Target, a MarR-family transcriptional regulator from Arcticibacter svalbardensis (possibly one domain of it): MINRLFDAGYVRREIIETDKRKVVISLTDSGLNKLMETRRIKEEWLAGAMSEVYSNEELALIKAFLPLLKRITDYNG
Starting binder, an 82-residue minibinder: PSRKEKERFMMIVANIAELTVNIAIFFLKRDGDVDVVDLVFEMLDSLIKKGKKQGLAETPAVFKLKDLRQQLQDEKQKFLNQ

A model of the two together, with the target as the first chain:
Amino acid sequence: MINRLFDAGYVRREIIETDKRKVVISLTDSGLNKLMETRRIKEEWLAGAMSEVYSNEELALIKAFLPLLKRITDYNG
Amino acid sequence: PSRKEKERFMMIVANIAELTVNIAIFFLKRDGDVDVVDLVFEMLDSLIKKGKKQGLAETPAVFKLKDLRQQLQDEKQKFLNQ
């Protein structure tokens, strides 16, 4: 998986002057642009789908669900 | 559960979180509902913390959760700046 990101030019390895003990993986400009494009596409798709599929009443139910979902993520079982 | 099972479960959690983030962004843009956005920040921070406690800090799932958090922050900032 990470190798696909290197092959696509989205990430690069940087070796700090203190040689091989430290390798930093950084996002290239191309990787940042791809990330932002992917975010925008997903946001636009969901917004369109929700507006077409759900009534305003159903959207209100979806919004009210989010605090309930948070309550389970706060559980420390 | 094995480390591989923990990573797989955490990836499922990260995918659910992605849907939740995009729903929050939808309501931010439609209604200006910053409170929903802040609620989702708390959820993301809780999930990232749990992933780290399970030894999963350097996994695709936790990286995705951090990326989602940054995405949500960027959208909140854009909304506040308009």

The binder's three helices covered a target surface running from Leu35 to Asn76, mostly helical, with Tyr75 and Asn76 in a loop. On helix 1 of the binder, Ile23, Phe26 and Phe27 lay over a greasy patch that included the target's Met50, Leu59 and Ile62. On helix 2, Leu39 and Met43 covered Leu66, Pro67, Leu69 and Lys70, while Ser46, Leu47 and Lys50 reached Thr73 and Tyr75. On helix 3, Asp67, Gln71 and Asp74 met Arg39. Basic target residues (Arg39, Lys42, Lys63, Lys70) ringed the site, with Glu43 as an acidic exception among them. The structures and binding effects described here were all computed; none was measured in an experiment.

The first step made two mutations, Phe27→Tyr and Glu75→Arg. Phe27, on helix 1, touched the target's Met50, Leu59, Ile62 and Lys63. Glu75, on helix 3, lay against Glu43, a residue of the same charge. The pair was favored by the calculation and became the best design so far. Tyr27 kept its predecessor's contacts and added side-chain hydrogen bonds to the backbone of Leu59 and Lys63, while Arg75 formed a salt bridge with Glu43. Replacing like charges with opposite ones probably helped, though the two mutations were not separated.

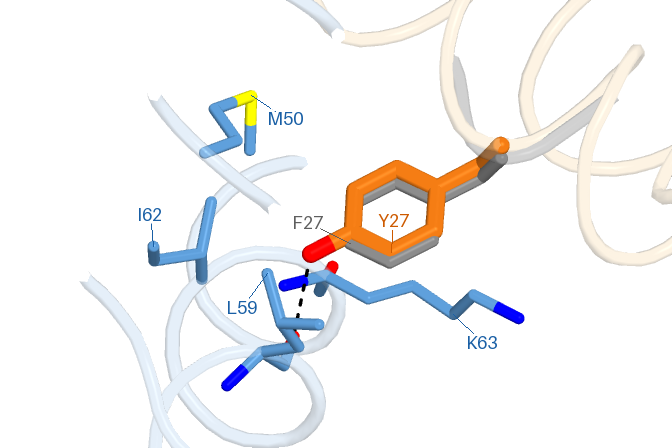
Phe27→Tyr in close-up, with the old side chain in gray, the new one in orange and the target's Met50, Leu59, Ile62 and Lys63 in blue. Each close-up shows one of several predicted models, with close polar atoms joined by dashes; a bond that most other predictions lack is treated as absent in the text.

The second step moved to helix 2 with Glu42→Ala and Leu47→Phe. Glu42 held a salt bridge with the target's Lys70, and Leu47 sat against Thr73. Predicted binding was reduced, so the best design so far stayed in place. Phe47 still met Thr73, but Ala42 hardly reached Lys70, and the neighboring Ser46 lost its hydrogen bond to the backbone of Thr73. Removing a negative charge beside Lys70 is a plausible cause.

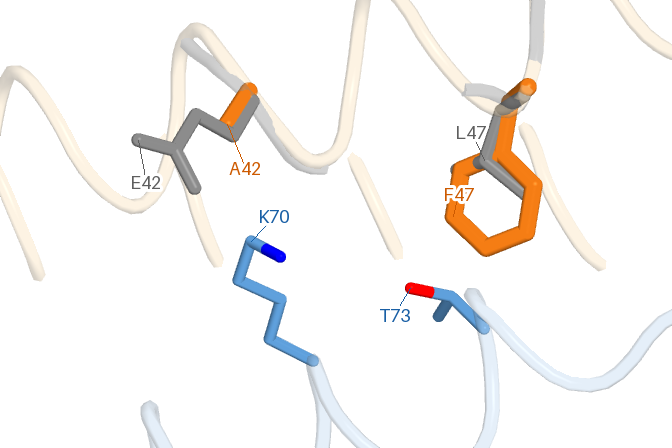
Glu42→Ala and Leu47→Phe in close-up, beside the target's Lys70 and Thr73.

The third step combined Thr20→Ser, Glu42→Ser and Leu47→Tyr. Thr20, on helix 1, made only slight contact with the target's Leu66 and Leu69; Glu42 and Leu47 were again the residues at Lys70 and Thr73. This version scored below the best design so far and was dropped. Ser42 had little contact with Lys70, Tyr47 kept Thr73, and several helix 1 contacts were reshuffled. As before, the missing charge at position 42 may have contributed, but three mutations were in play.

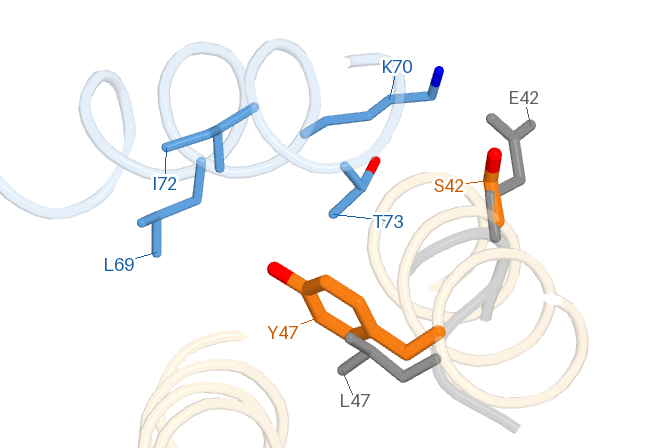
Glu42→Ser and Leu47→Tyr in close-up, with the target's Leu69, Lys70, Ile72 and Thr73.

The fourth step made Thr20→Val, Tyr27→Phe and Lys78→Ala. Thr20 grazed Leu66 and Leu69, Tyr27 had the contacts and hydrogen bonds gained earlier, and Lys78, on helix 3, had no lasting contact with the target. The calculation returned a predicted gain, and all three mutations were carried forward. Yet Phe27 gave up both hydrogen bonds and its contact with Met50, and Val20 touched no more than Thr20 had. The contacts therefore do not explain the gain; a greasier residue near two leucines is one possible factor.

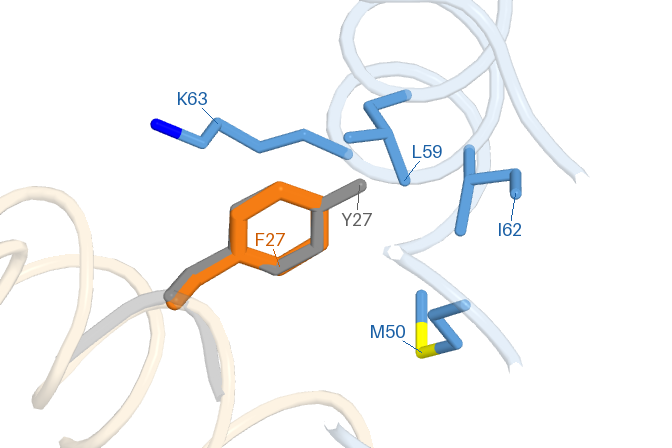
Tyr27→Phe in close-up, with the target's Met50, Leu59, Ile62 and Lys63.

The fifth step changed helix 3 through Gln71→Arg and Arg75→His. Gln71 lay on the target's Arg39 and hydrogen-bonded to Glu43, which also paired with Arg75. The modelled interface deteriorated, and the best design so far was kept. Arg71 now faced Arg39 with a like charge. His75 kept only a hydrogen bond to Glu43, and the salt bridges from Lys29 to Glu43 and from Asp74 to Arg39 were gone. Crowding positive charge around Arg39 is a likely reason.

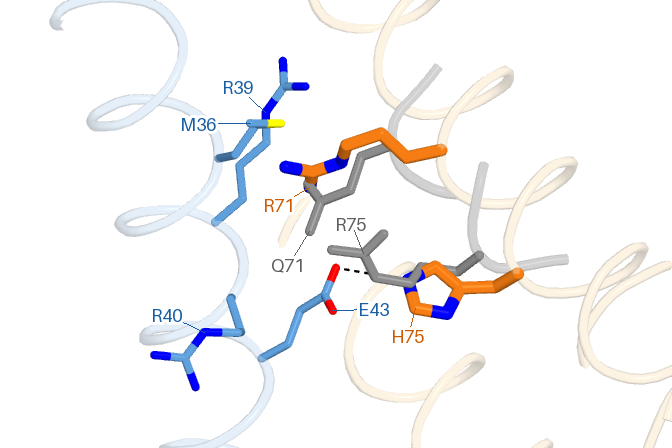
Gln71→Arg and Arg75→His in close-up, with the target's Met36, Arg39, Arg40 and Glu43.

The sixth step altered helix 1 at three places: Asn22→Arg, Phe27→Asp and Lys29→Arg. Asn22 touched the target's Leu46, Phe27 covered Leu59, Ile62 and Lys63, and Lys29 paired with Glu43. The combination was strongly disfavored by the calculation and was not kept. The model could not place this variant reliably, so its new contacts cannot be read. An acid in place of an aromatic ring, next to Leu59 and Ile62, is a reasonable suspect.

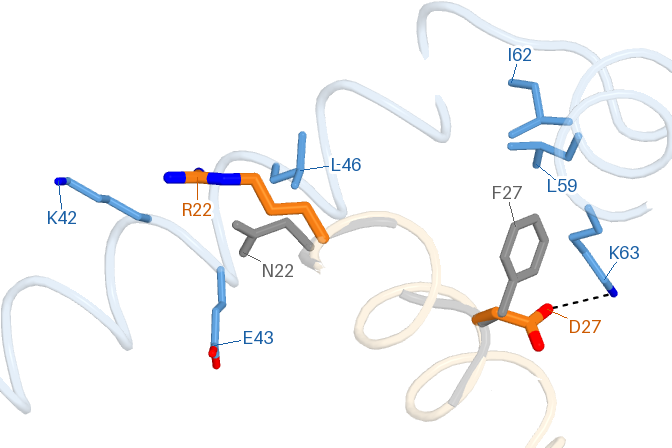
Asn22→Arg and Phe27→Asp in close-up, with the target's Lys42, Glu43, Leu46, Leu59, Ile62 and Lys63.

The seventh step tried Phe27→Gln, Asp33→Asn and Lys50→Glu. Besides the Phe27 contacts just described, this affected the salt bridge from Asp33, in the loop after helix 1, to the target's Lys63, and the hydrogen bonds from the Lys50 side chain to the backbone of Thr73 and Tyr75. It scored far below the best design so far, which remained unchanged. Again the predicted placement was too uncertain to interpret. Losing the greasy ring at position 27 may have mattered, but the other two mutations could have contributed as well.

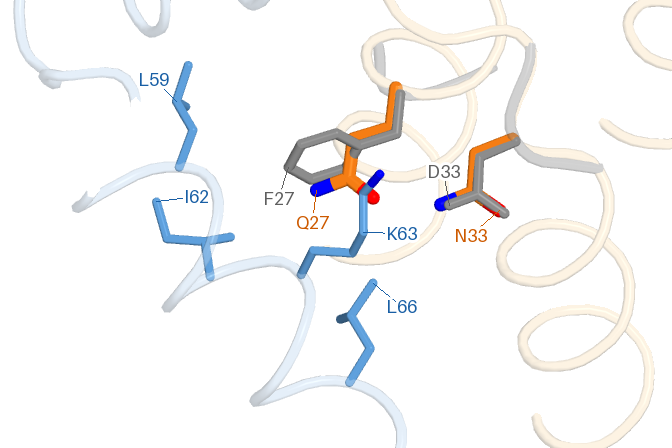
Phe27→Gln and Asp33→Asn in close-up, with the variant laid onto the earlier design's pose, near the target's Leu59, Ile62, Lys63 and Leu66.

The eighth step tested Arg75→His alone. Arg75 touched the target's Glu43 and formed a salt bridge with it. Predicted binding was essentially unchanged, and Arg75 stayed in the best design so far. His75 still lay against Glu43 and hydrogen-bonded to it, which probably made up for the lost salt bridge. This also shifts suspicion for the fifth step toward Gln71→Arg.

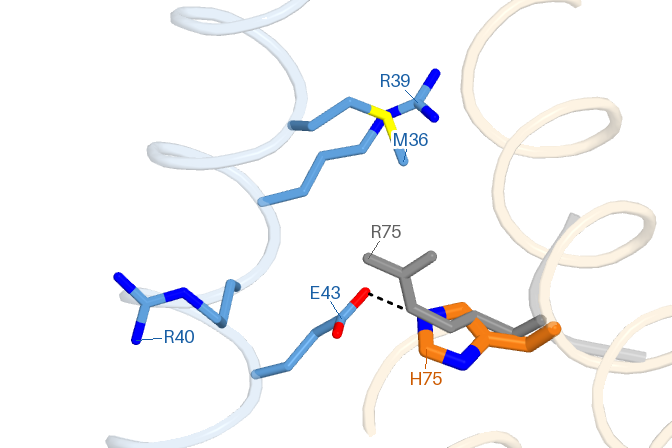
Arg75→His in close-up, with the target's Met36, Arg39, Arg40 and Glu43.

The ninth step was another single mutation, Asn22→Leu. Asn22, on helix 1, touched only Leu46 of the target. The modelled interface improved, and Leu22 entered the best design so far. The new side chain reached Lys42 and Glu43 as well as Leu46. A greasy side chain probably suits Leu46 better than a polar amide does, and here no other mutation shares the credit.

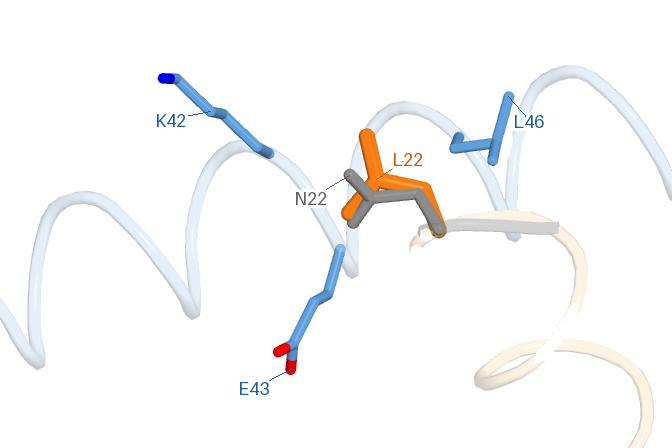
Asn22→Leu in close-up, with the target's Lys42, Glu43 and Leu46.

The tenth step paired Phe26→Pro with Phe27→Tyr. Phe26 sat against the target's Ala47, Met50 and Leu59; Phe27 covered Met50, Leu59, Ile62 and Lys63. There was a large predicted loss, and the best design so far stood. Tyr27 kept its contacts and gained a hydrogen bond to the backbone of Leu59, but Pro26 touched only Ala47, and Leu22 and Ile23 lost contacts too. Since proline fits poorly inside a helix and lacks an aromatic ring, it is the likelier culprit.

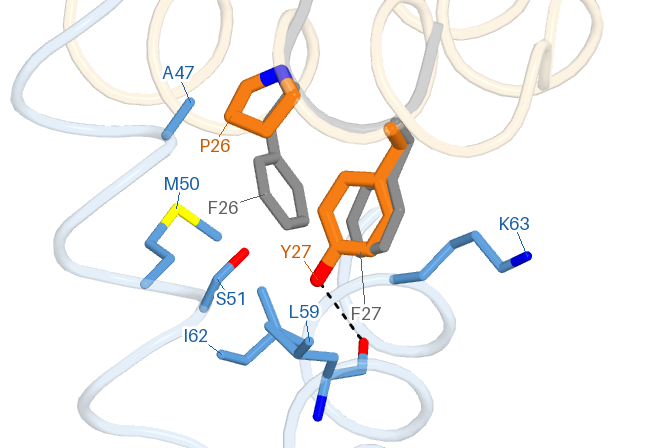
Phe26→Pro and Phe27→Tyr in close-up, with the target's Ala47, Met50, Ser51, Leu59, Ile62 and Lys63.

The eleventh step made Leu22→Glu, Arg30→His and Met43→Lys. Leu22 touched Lys42, Glu43 and Leu46; Arg30 hydrogen-bonded to the target's Asn56 and lay on Leu59; Met43, on helix 2, covered Leu69 and Lys70. Predicted binding was greatly reduced, and none of the three was carried forward. No trustworthy arrangement emerged from which to read new contacts. Placing a lysine where Met43 had met Lys70 would set like charges together, a plausible part of the loss.

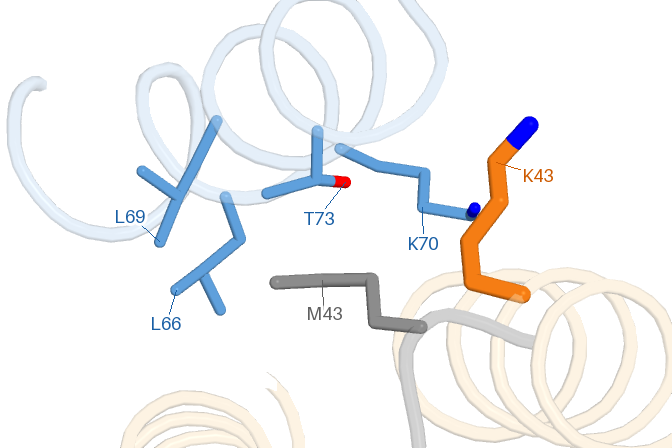
Met43→Lys in close-up, with the target's Leu66, Leu69, Lys70 and Thr73.

The twelfth step was Ser46→Lys alone. The Ser46 side chain, on helix 2, hydrogen-bonded to the backbone of the target's Thr73. The result was level with the best design so far, which kept its serine. Lys46 lost that bond but formed a salt bridge with Asp74, while sitting near the like-charged Lys70. These opposing charge effects may have roughly cancelled.

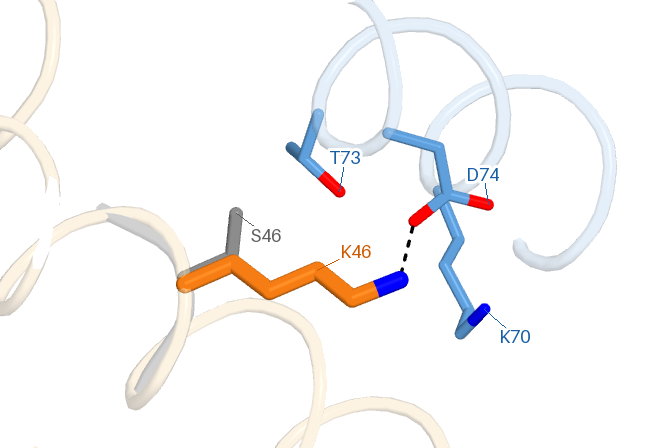
Ser46→Lys in close-up, with the target's Lys70, Thr73 and Asp74.

The thirteenth step combined Leu39→Gln, Gln70→Tyr and Arg75→Val. Leu39, on helix 2, covered Leu66, Pro67 and Lys70; Gln70, on helix 3, just brushed Arg39; Arg75 paired with Glu43. The set was disfavored by the calculation and set aside. Gln39 kept only faint contact with Pro67 and Lys70, Tyr70 had no steady partner, and Val75 moved to Arg39. The salt bridge from Asp67 to Arg39 also disappeared. Putting a polar group among greasy neighbors at position 39 is one likely cost.

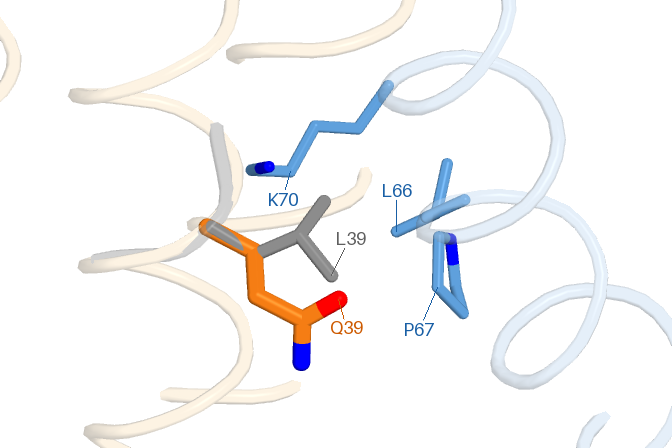
Leu39→Gln in close-up, with the target's Leu66, Pro67 and Lys70.

The fourteenth step made Glu18→Asp, Leu22→Phe and Lys50→Gly. Glu18, at helix 1, held a salt bridge with the target's Lys42, Leu22 touched Lys42, Glu43 and Leu46, and Lys50 bonded to the backbone of Thr73 and Tyr75. This variant scored far below the best design so far, which was retained. Phe22 shifted to Leu46 and Met50, while Asp18 and Gly50 lost steady contact. Both replacements are smaller, which probably explains those lost contacts, if not the whole result.

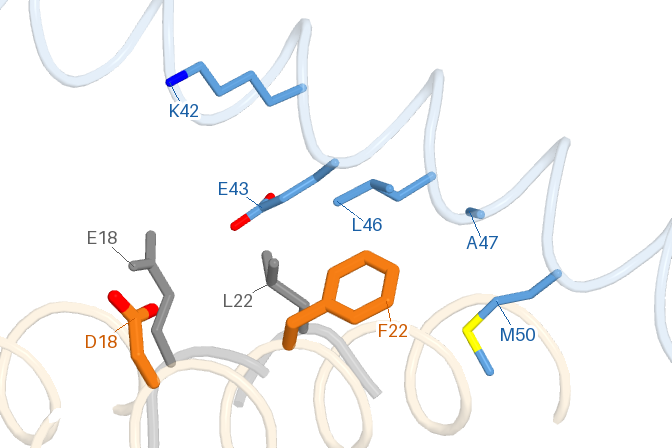
Glu18→Asp and Leu22→Phe in close-up, with the target's Lys42, Glu43, Leu46, Ala47 and Met50.

The fifteenth step joined Phe26→Gly, Asp33→Glu and Val36→Lys. Phe26 filled the area by Ala47, Met50 and Leu59; Asp33 paired with Lys63, which Val36 also touched. A severe predicted loss followed, and the best design so far did not change. Glu33 preserved the salt bridge and Lys36 reached Lys63 and Leu66, but Gly26 touched nothing, and Ile23 lost Met50 and Ile62. The missing aromatic ring is the likeliest reason, although Lys36 also brought a like charge to Lys63.

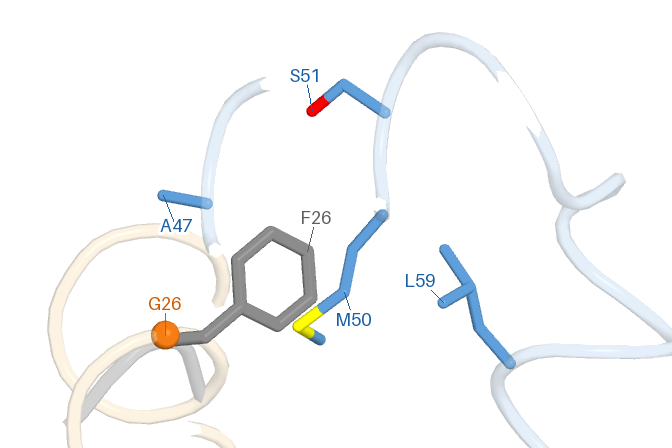
Phe26→Gly in close-up, with the target's Ala47, Met50, Ser51 and Leu59.

The sixteenth step made Val20→Ile and Ala78→Glu. Val20 skimmed Leu66 and Leu69, and Ala78 had no steady contact. Predicted binding was about the same, so neither mutation was adopted. Ile20 met both leucines more fully, and Glu78 formed a salt bridge with the target's Arg40. Why these additions brought no gain is not clear from the contacts.

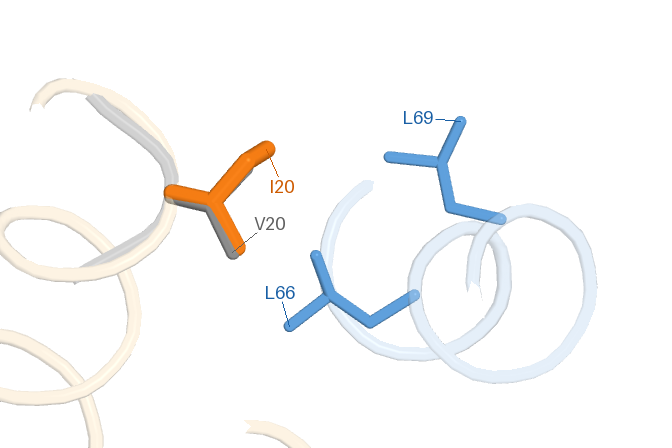
Val20→Ile in close-up, with the target's Leu66 and Leu69.

The seventeenth step changed neighbors on helix 1, Leu22→Tyr and Ile23→His. Leu22 touched Lys42, Glu43 and Leu46, and Ile23 sat on Met50 and Ile62. The calculation strongly disfavored the pair, leaving the best design so far as it was. Both new residues touched the same target residues as before, so the contacts do not account for the drop. The polarity of His23 against Met50 and Ile62 is a possible cause.

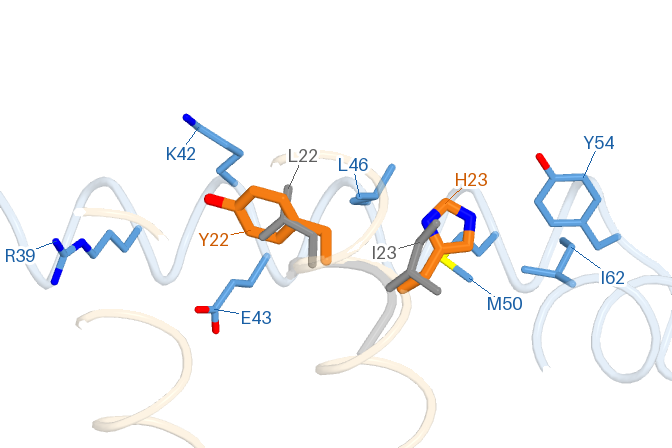
Leu22→Tyr and Ile23→His in close-up, with the target's Arg39, Lys42, Glu43, Leu46, Met50, Tyr54 and Ile62.

The eighteenth step made Glu42→Asp and Ser46→His. Glu42 held its salt bridge with Lys70, and Ser46 its hydrogen bond to the backbone of Thr73. The outcome was no real change in predicted binding, and the original pair stayed. Asp42 still touched Lys70 but without the salt bridge, while His46 made only light contact with Thr73 and Asp74. Keeping a negative charge near Lys70 may have been enough.

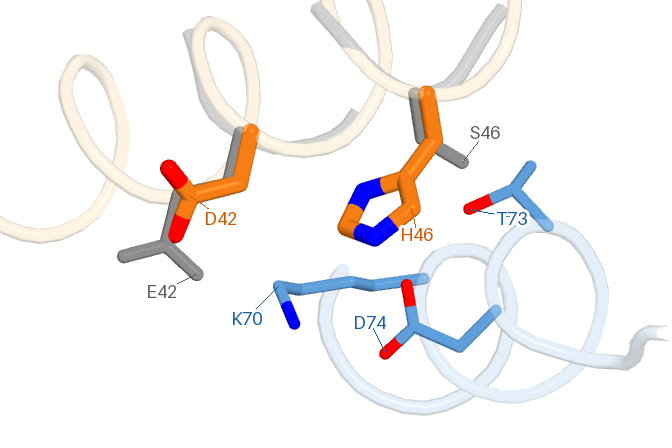
Glu42→Asp and Ser46→His in close-up, with the target's Lys70, Thr73 and Asp74.

The best design overall was therefore the one reached at the ninth step. It differed from the start by Thr20→Val, Asn22→Leu, Glu75→Arg and Lys78→Ala, with Phe27 restored, and was predicted to bind far better than the start.

Final binder: PSRKEKERFMMIVANIAELVVLIAIFFLKRDGDVDVVDLVFEMLDSLIKKGKKQGLAETPAVFKLKDLRQQLQDRKQAFLNQ

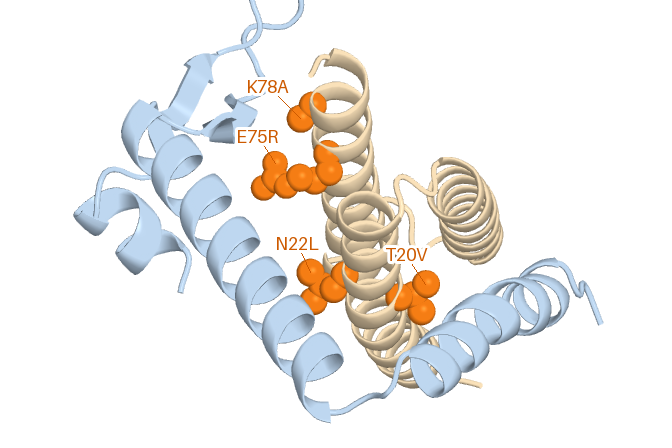
The whole final complex, with the target in pale blue, the binder in pale orange and the side chains that differ from the start as orange spheres.

For this target, the predictions favored a greasy core on helix 1. Leucine at position 22 had the clearest support, as a single mutation; arginine, glutamate, phenylalanine and tyrosine there all appeared in combinations that fared far worse. Phenylalanine at 26 and isoleucine at 23 suited the patch around Met50, and proline or glycine at 26 and histidine at 23 were best avoided, though none was tested alone. Position 27 wanted an aromatic residue: both phenylalanine and tyrosine occurred in improved designs, while aspartate and glutamine occurred only in poor ones. On helix 2, the results favored keeping Leu39 and Met43 greasy, again with the doubt that comes from combined mutations.

Around that core, charge needed to match. An acid at 42 suited Lys70, and the glutamate at 18 and aspartate at 33 paired with Lys42 and Lys63. At 75, arginine or histidine served Glu43 about equally well, whereas an added arginine at 71, facing Arg39, looked unwise. Lys50 was worth keeping for its bonds to the backbone of Thr73 and Tyr75, although its replacements were never isolated. Position 46 was tolerant, with lysine alone making no real difference.